Client: My target is TnsA, the endonuclease subunit of a heteromeric transposase from Gammaproteobacteria, and my binder is a nanobody.

Target sequence: MNFLKKFRRSHVGAVDQQLLLDTLQKLGQSTINQLPAHIFKDKTNVLKGIHQVWALVAKRMIACDLYCPLTAETVIWVNQNDAFVRNI

Starting design: QVQLVESGGGSVQPGESLRLSCQASGRDINFRIMAWYRQAPGKQRELVARIIGSTRTNYGDSAWGRFTISRDNTRNTVYLQMTSLNVEDTAVYYCNGASRERGPGGKTNFYWGRGTQVTVSS

In silico complex, binder last:
Amino acid sequence: MNFLKKFRRSHVGAVDQQLLLDTLQKLGQSTINQLPAHIFKDKTNVLKGIHQVWALVAKRMIACDLYCPLTAETVIWVNQNDAFVRNI
Amino acid sequence: QVQLVESGGGSVQPGESLRLSCQASGRDINFRIMAWYRQAPGKQRELVARIIGSTRTNYGDSAWGRFTISRDNTRNTVYLQMTSLNVEDTAVYYCNGASRERGPGGKTNFYWGRGTQVTVSS
Repeated sequence: MNFLKKFRRSHVGAVDQQLLLDTLQKLGQSTINQLPAHIFKDKTNVLKGIHQVWALVAKRMIACDLYCPLTAETVIWVNQNDAFVRNI
Repeated sequence: QVQLVESGGGSVQPGESLRLSCQASGRDINFRIMAWYRQAPGKQRELVARIIGSTRTNYGDSAWGRFTISRDNTRNTVYLQMTSLNVEDTAVYYCNGASRERGPGGKTNFYWGRGTQVTVSS
């Protein structure tokens, strides 16, 4: 499945990346659509945040269950098992 | 009404083992993802272990090689076998579950137990 491949080259600003990762770490787990809604108040920034979360999944900074369909309800968490998590 | 209830915590000496259990109860609840987290005094809550479906697992850095998560899907029960315990493993251990509502448009809900204390001291 190449759904995530289109997000690998997407830019995520350092401030937004840190805010998304720190919030997800505090929550433990969230979903693709719920995480940005904890942070951003308007629809435009929430939609941008959803795209950013998918980009962080593609970059392996956020992990999810890849054996289920990837949807807005996909459960996500901070990637714990990879050197990528340590470089944040 | 969904509840996660942890058990099996207690006080042990370094090098000993403990087995934690978490039983989920409630009508029509199906947890695809269950996990153990822990929180030591003055520290952030951290992942210990997660099980996805029946057999897929991942572990937090502190648990690697010493702890094993498993589950009994027929009883909605998850276990954490802890071995080679040391003082740094002293914490409250929390069970966590993620369940998606059945039917179209079903939402993902997250549930936390109240925790069970593990204390490792000589």

How does the nanobody sit?

Consultant: Each effect I describe rests on a model's rating of a predicted interface, so structures and outcomes are both computed, not measured. Numbering runs sequentially along each chain, without an antibody scheme.

In CDR1, R32 forms a salt bridge with target D65, and I33 rests on target V75. In CDR2, R50 and I52 lie against target W77, while R56 also pairs with target D65. In CDR3, N96 hydrogen-bonds to target Q29, R100 and T108 meet target E73, and F110 covers target Q29, S30, T31 and V75. Framework residues Y37, L47 and D61 reach target G28, Q80 and R86, respectively.

Client: What happens with R32->N, R56->Y and T108->H, one in each CDR?

Consultant: This variant is predicted to bind far worse, and the starting design remains the current lead. It removes both arginines paired with target D65, plus the threonine that meets target T31, Q34 and E73. No reliable pose emerges, and the loss cannot be assigned to one replacement.

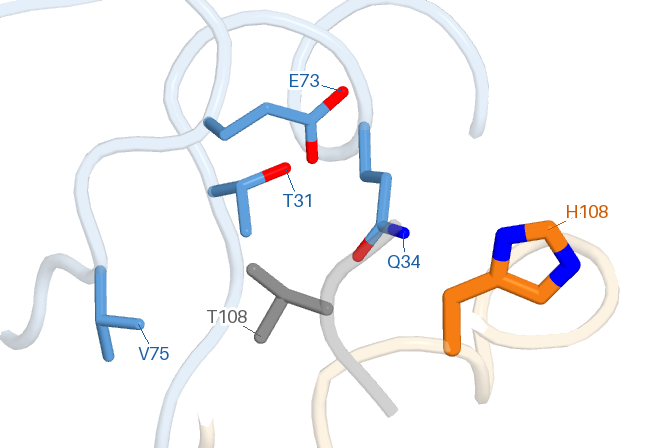
T108->H near target T31, Q34, E73 and V75, with the old side chain gray, the new one orange and target residues blue. Throughout, dashed lines are the polar contacts of just the one model drawn; the text goes by what most predictions agree on, which may be fewer bonds.

Client: And F31->P in CDR1 with I52->V in CDR2?

Consultant: Predicted binding is improved, making this the current lead. Binder position 31 has no lasting target contact before or after, and the smaller valine keeps isoleucine's packing against target D65 and W77. In CDR3, R100 gains a hydrogen bond to the target P69 backbone and T108 reaches target V75. The benefit may be indirect, and could come from either replacement.

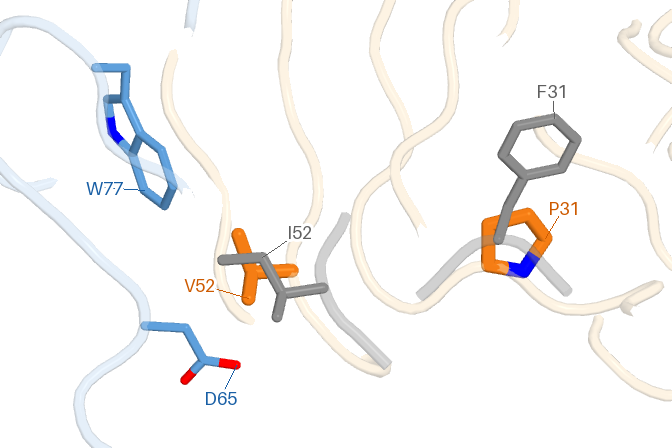
I52->V and F31->P, with target D65 and W77.

Client: What about adding I33->F, R50->T and F110->M?

Consultant: They are strongly disfavored by the calculation. In the current lead, I33 and F110 share target V75, while R50 contacts target W77 and the target G28 backbone. The variant cannot be placed with confidence, so it is unclear whether added bulk at 33, shorter reach at 50 or the missing ring at 110 matters most.

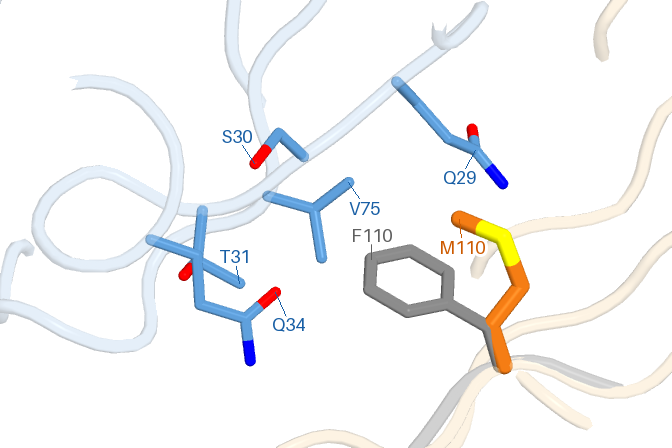
F110->M laid onto the earlier design's pose, beside target Q29, S30, T31, Q34 and V75.

Client: How does F110->V do alone?

Consultant: It is predicted to weaken binding greatly. Phenylalanine spans target Q29, S30, T31 and V75, whereas valine holds no steady contact. Binder R32 also leaves target C68, and binder D61 loses target R86. Valine is hydrophobic too, so this patch probably needs the ring's reach and broad face.

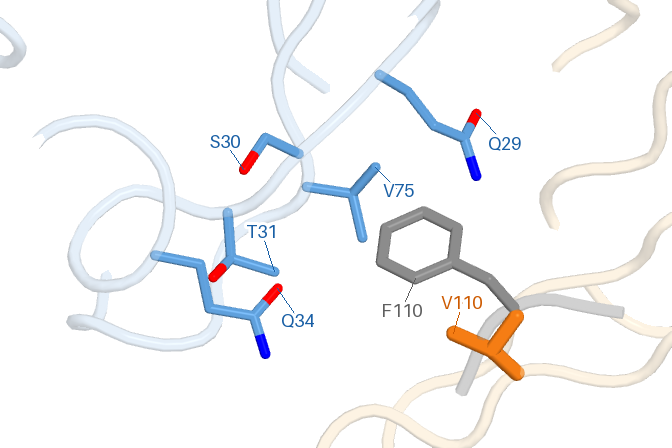
F110->V with target Q29, S30, T31, Q34 and V75.

Client: Suppose R56->D and Y59->L in CDR2 accompany G106->S in CDR3.

Consultant: Predicted binding is reduced. Binder position 56 gives up its salt bridge to target D65 and its packing on target Y67. Binder L59 gains a backbone hydrogen bond to target N81, and position 106 still only grazes target E73. An aspartate near the acidic target D65 may be unwelcome, but this variant does not isolate it.

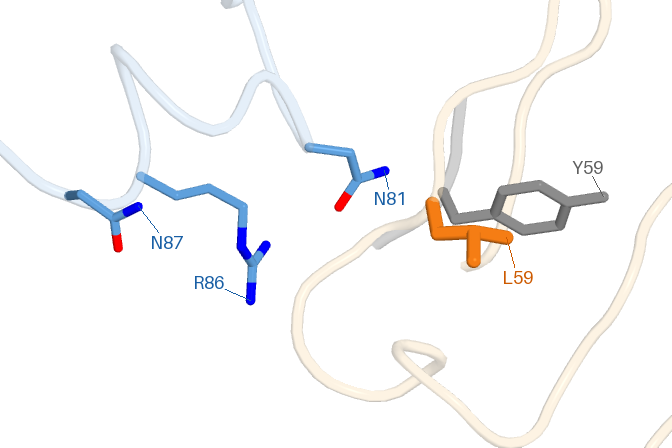
Y59->L with target N81, R86 and N87.

Client: What of T57->S in CDR2 and R100->V in CDR3?

Consultant: The pair is predicted to destabilize the complex. The long arginine lies along target E73 and hydrogen-bonds to target T74 and the target P69 backbone. Valine's side chain cannot make such bonds and merely brushes E73. Binder position 57 has little contact either way, so the lost arginine is the likelier cause.

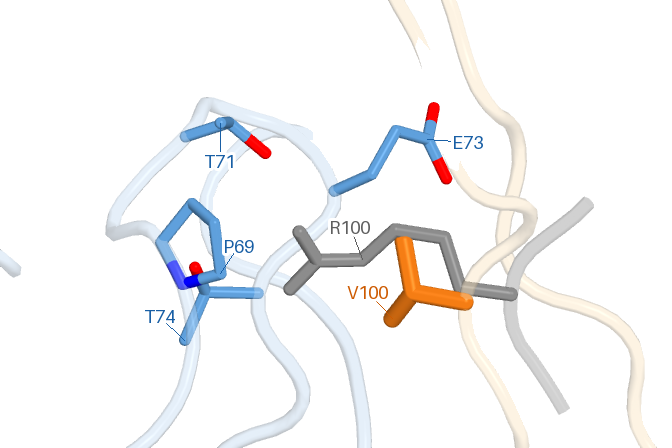
R100->V with target P69, T71, E73 and T74.

Client: How does V52->K fare in CDR2?

Consultant: It is predicted to bind worse, so valine stays. Lysine still packs against target D65 and W77, but gains no salt bridge despite its charge. Elsewhere, binder R50 gains target Q29, binder T108 trades target V75 for Q34, and binder R100 loses target P69. These mixed shifts give no clear explanation.

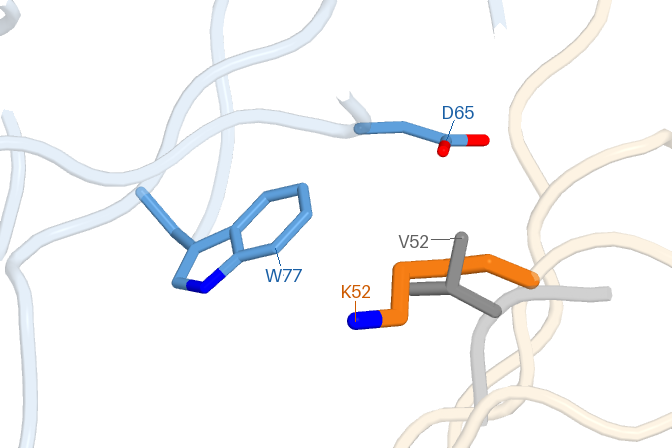
V52->K with target D65 and W77.

Client: And R32->N in CDR1 with N96->R in CDR3?

Consultant: That variant is predicted to destabilize the complex severely, and it has no dependable pose. Asparagine at 32 cannot keep the salt bridge to target D65. Arginine at 96 puts a long, charged chain where a compact amide bonds to target Q29. Either change could be responsible.

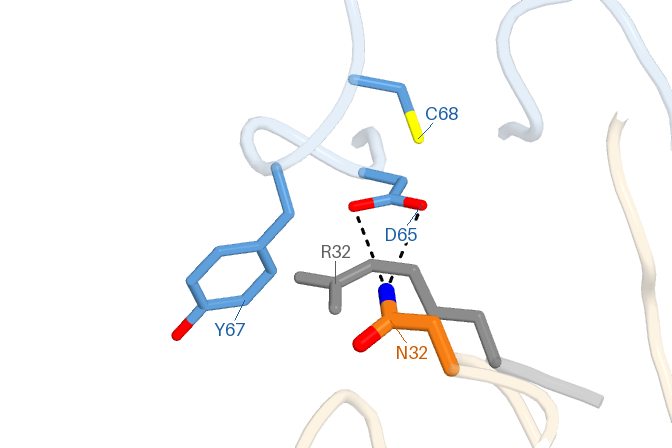
R32->N with target D65, Y67 and C68.

Client: What if those positions take R32->Y and N96->S?

Consultant: This is disfavored by the calculation, though less heavily. Serine preserves the hydrogen bond to target Q29. Tyrosine packs against target D65, Y67 and C68 and hydrogen-bonds to D65, but carries no charge. I infer that the extra packing does not repay the lost salt bridge, although serine may contribute.

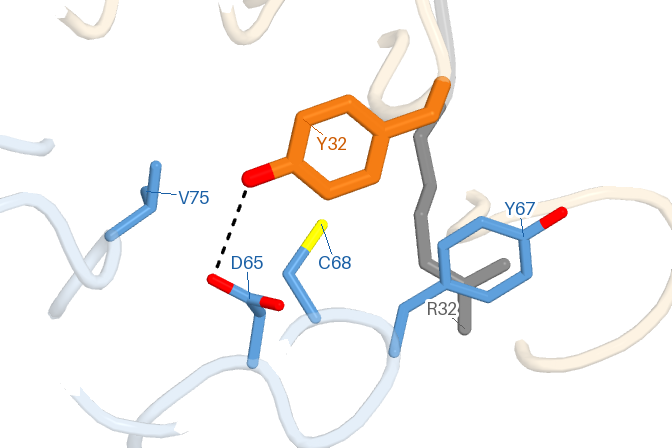
R32->Y with target D65, Y67, C68 and V75.

Client: How about N58->D and Y59->N in CDR2, with T108->S in CDR3?

Consultant: Predicted binding is essentially unchanged, and the current lead stays. Binder D58 gains hydrogen bonds to target W77 and N81, while N59 remains peripheral. Serine at 108 keeps the hydrogen bonds to target E73 but, lacking threonine's methyl group, loses packing on target T31 and V75. Binder R56 also loses its salt bridge. Gains and losses may cancel.

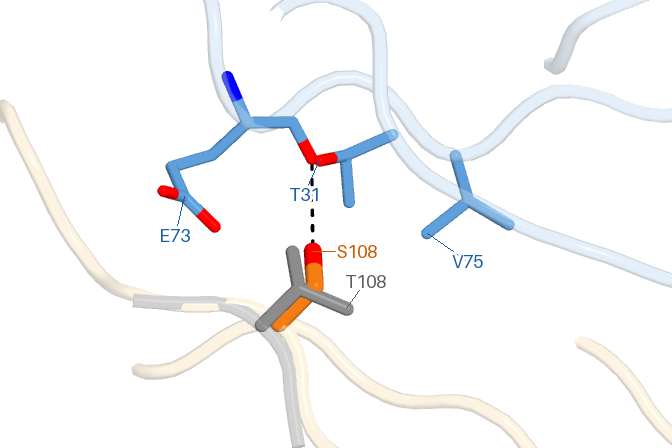
T108->S with target T31, E73 and V75.

Client: What does R56->P do by itself in CDR2?

Consultant: It is predicted to strengthen binding and joins the current lead. Proline makes no steady target contact, giving up arginine's hold on target D65 and Y67, and the salt bridge from binder D61 to target R86 also goes. However, binder N58 now hydrogen-bonds to target W77 and the target V78 backbone, and binder R32 shifts from target C68 to Y67. Proline restricts the backbone, so it may favor a CDR2 shape that seats its neighbors better.

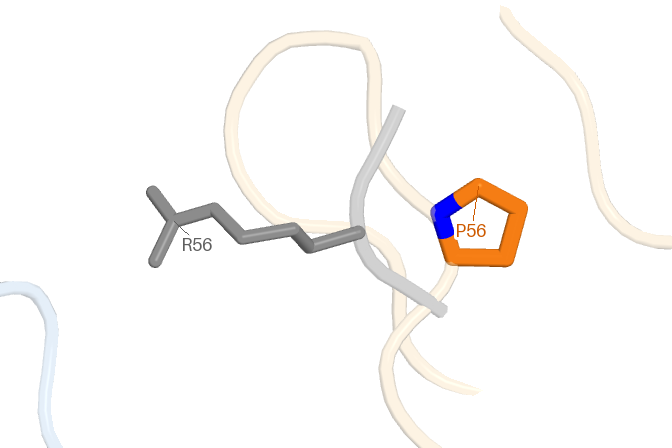
R56->P, with the old binder laid onto the new pose and no target residue near enough to draw.

Client: And N96->F with F110->Q, both in CDR3?

Consultant: Predicted binding is sharply reduced. Phenylalanine at 96 cannot supply the side-chain hydrogen bond to target Q29, and glutamine at 110 removes the ring lying over target Q29, T31 and V75. Without a trustworthy pose, the new contacts are unknown.

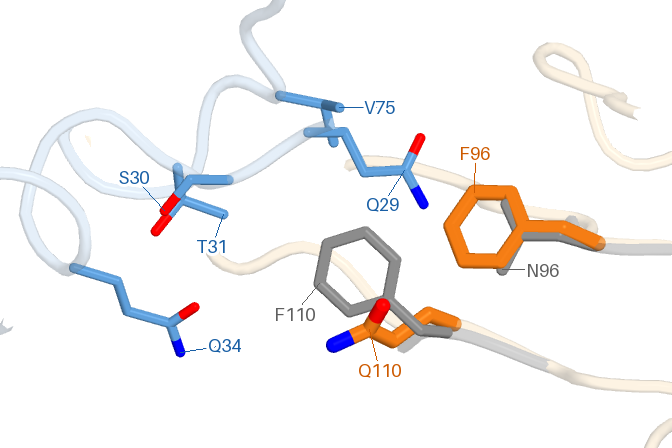
F110->Q and N96->F laid onto the earlier design's pose, beside target Q29, S30, T31, Q34 and V75.

Client: What about N58->R in CDR2, with R100->D and F110->G in CDR3?

Consultant: The variant is predicted to bind much worse. It alters three contact points of the binder: N58 at target W77 and V78, R100 along the target loop from P69 to T74, and F110 over target T31 and V75. No convincing pose remains. Reversing a charge and deleting a ring could both hurt, but the three effects cannot be separated.

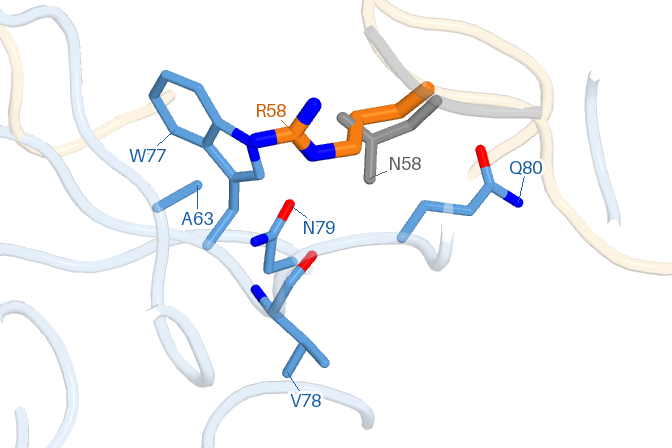
N58->R laid onto the earlier design's pose, beside target A63, W77, V78, N79 and Q80.

Client: How does R32->Q do alone in CDR1?

Consultant: It is strongly disfavored by the calculation. Arginine pairs with target D65 and leans on target Y67, whereas neutral glutamine only skims target D65 and C68. Binder V52 also slips off target D65 and W77, and binder R50 loses its bond to target G28. The arginine seems to help position the wider interface.

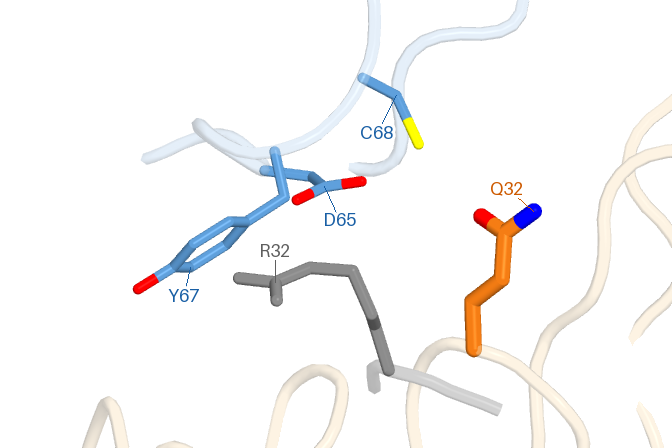
R32->Q with target D65, Y67 and C68.

Client: And R32->L?

Consultant: This too is predicted to weaken binding greatly, leaving no reliable placement. Leucine offers hydrocarbon surface but cannot pair with target D65. Together with glutamine, it suggests that this position needs arginine's charge and reach.

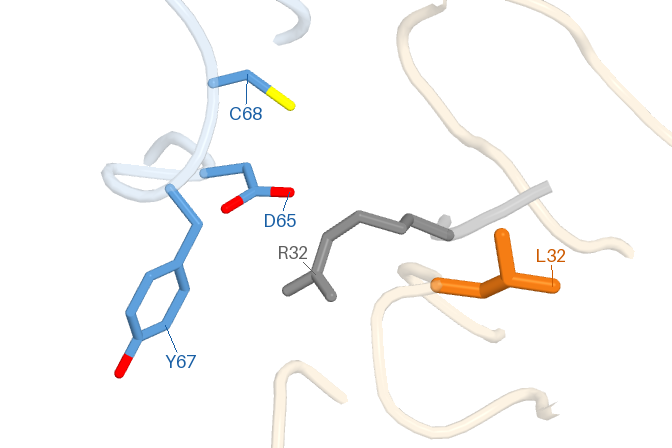
R32->L with target D65, Y67 and C68.

Client: What happens with R50->I and S54->E in CDR2, plus A98->S in CDR3?

Consultant: They are predicted to stabilize the complex, and all three are kept. Isoleucine gives up arginine's hydrogen bond to the target G28 backbone but packs against target Q29 as well as W77. In the framework, Y37 gains hydrogen bonds to target Q29 and L47 settles against target G28. Binder position 54 still lacks steady contact, and position 98 still just grazes target V75. A better fit around I50 is plausible, but no variant isolates it.

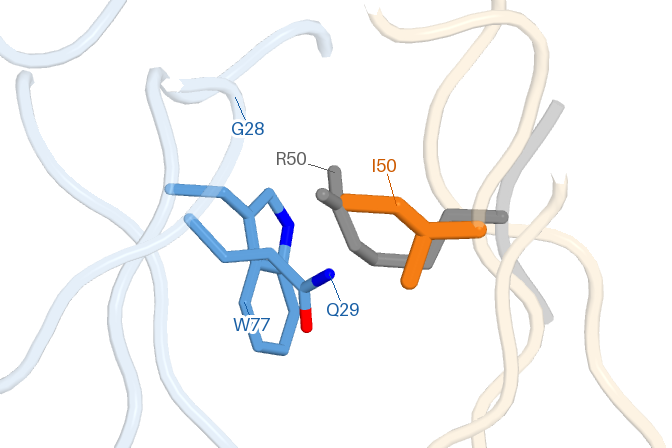
R50->I with target G28, Q29 and W77.

Client: Which design is best overall?

Consultant: That one, carrying F31->P, R50->I, I52->V, S54->E, R56->P and A98->S. It is predicted to bind far better than the start, with a confidently modelled interface.

Final design: QVQLVESGGGSVQPGESLRLSCQASGRDINPRIMAWYRQAPGKQRELVAIIVGETPTNYGDSAWGRFTISRDNTRNTVYLQMTSLNVEDTAVYYCNGSSRERGPGGKTNFYWGRGTQVTVSS

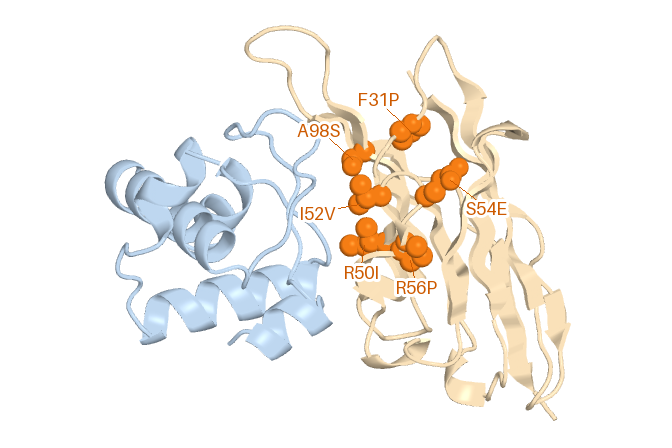
The whole final complex, with the target pale blue, the binder pale orange and side chains that differ from the start as orange spheres.

Client: So what does this target want from a binder?

Consultant: The predictions most clearly favor arginine at binder position 32, paired with target D65, and phenylalanine at 110, over target T31 and V75. Single replacements at either carry large predicted losses.

Around target W77, they favor aliphatic side chains such as binder I50 and V52, with proline at 56 possibly shaping the loop. The best design also keeps hydrogen-bonding groups at binder Y37 and N96 for target Q29, at N58 for the target V78 backbone, and at R100 and T108 for the target loop around E73. None of those five is tested alone.

The predictions argue against neutral residues at binder position 32, losing the ring at 110, lysine at 52 and, less certainly, shortening R100. They do not reward every salt bridge: binder R32 and R56 both start out paired with target D65, yet only R32 appears to be needed.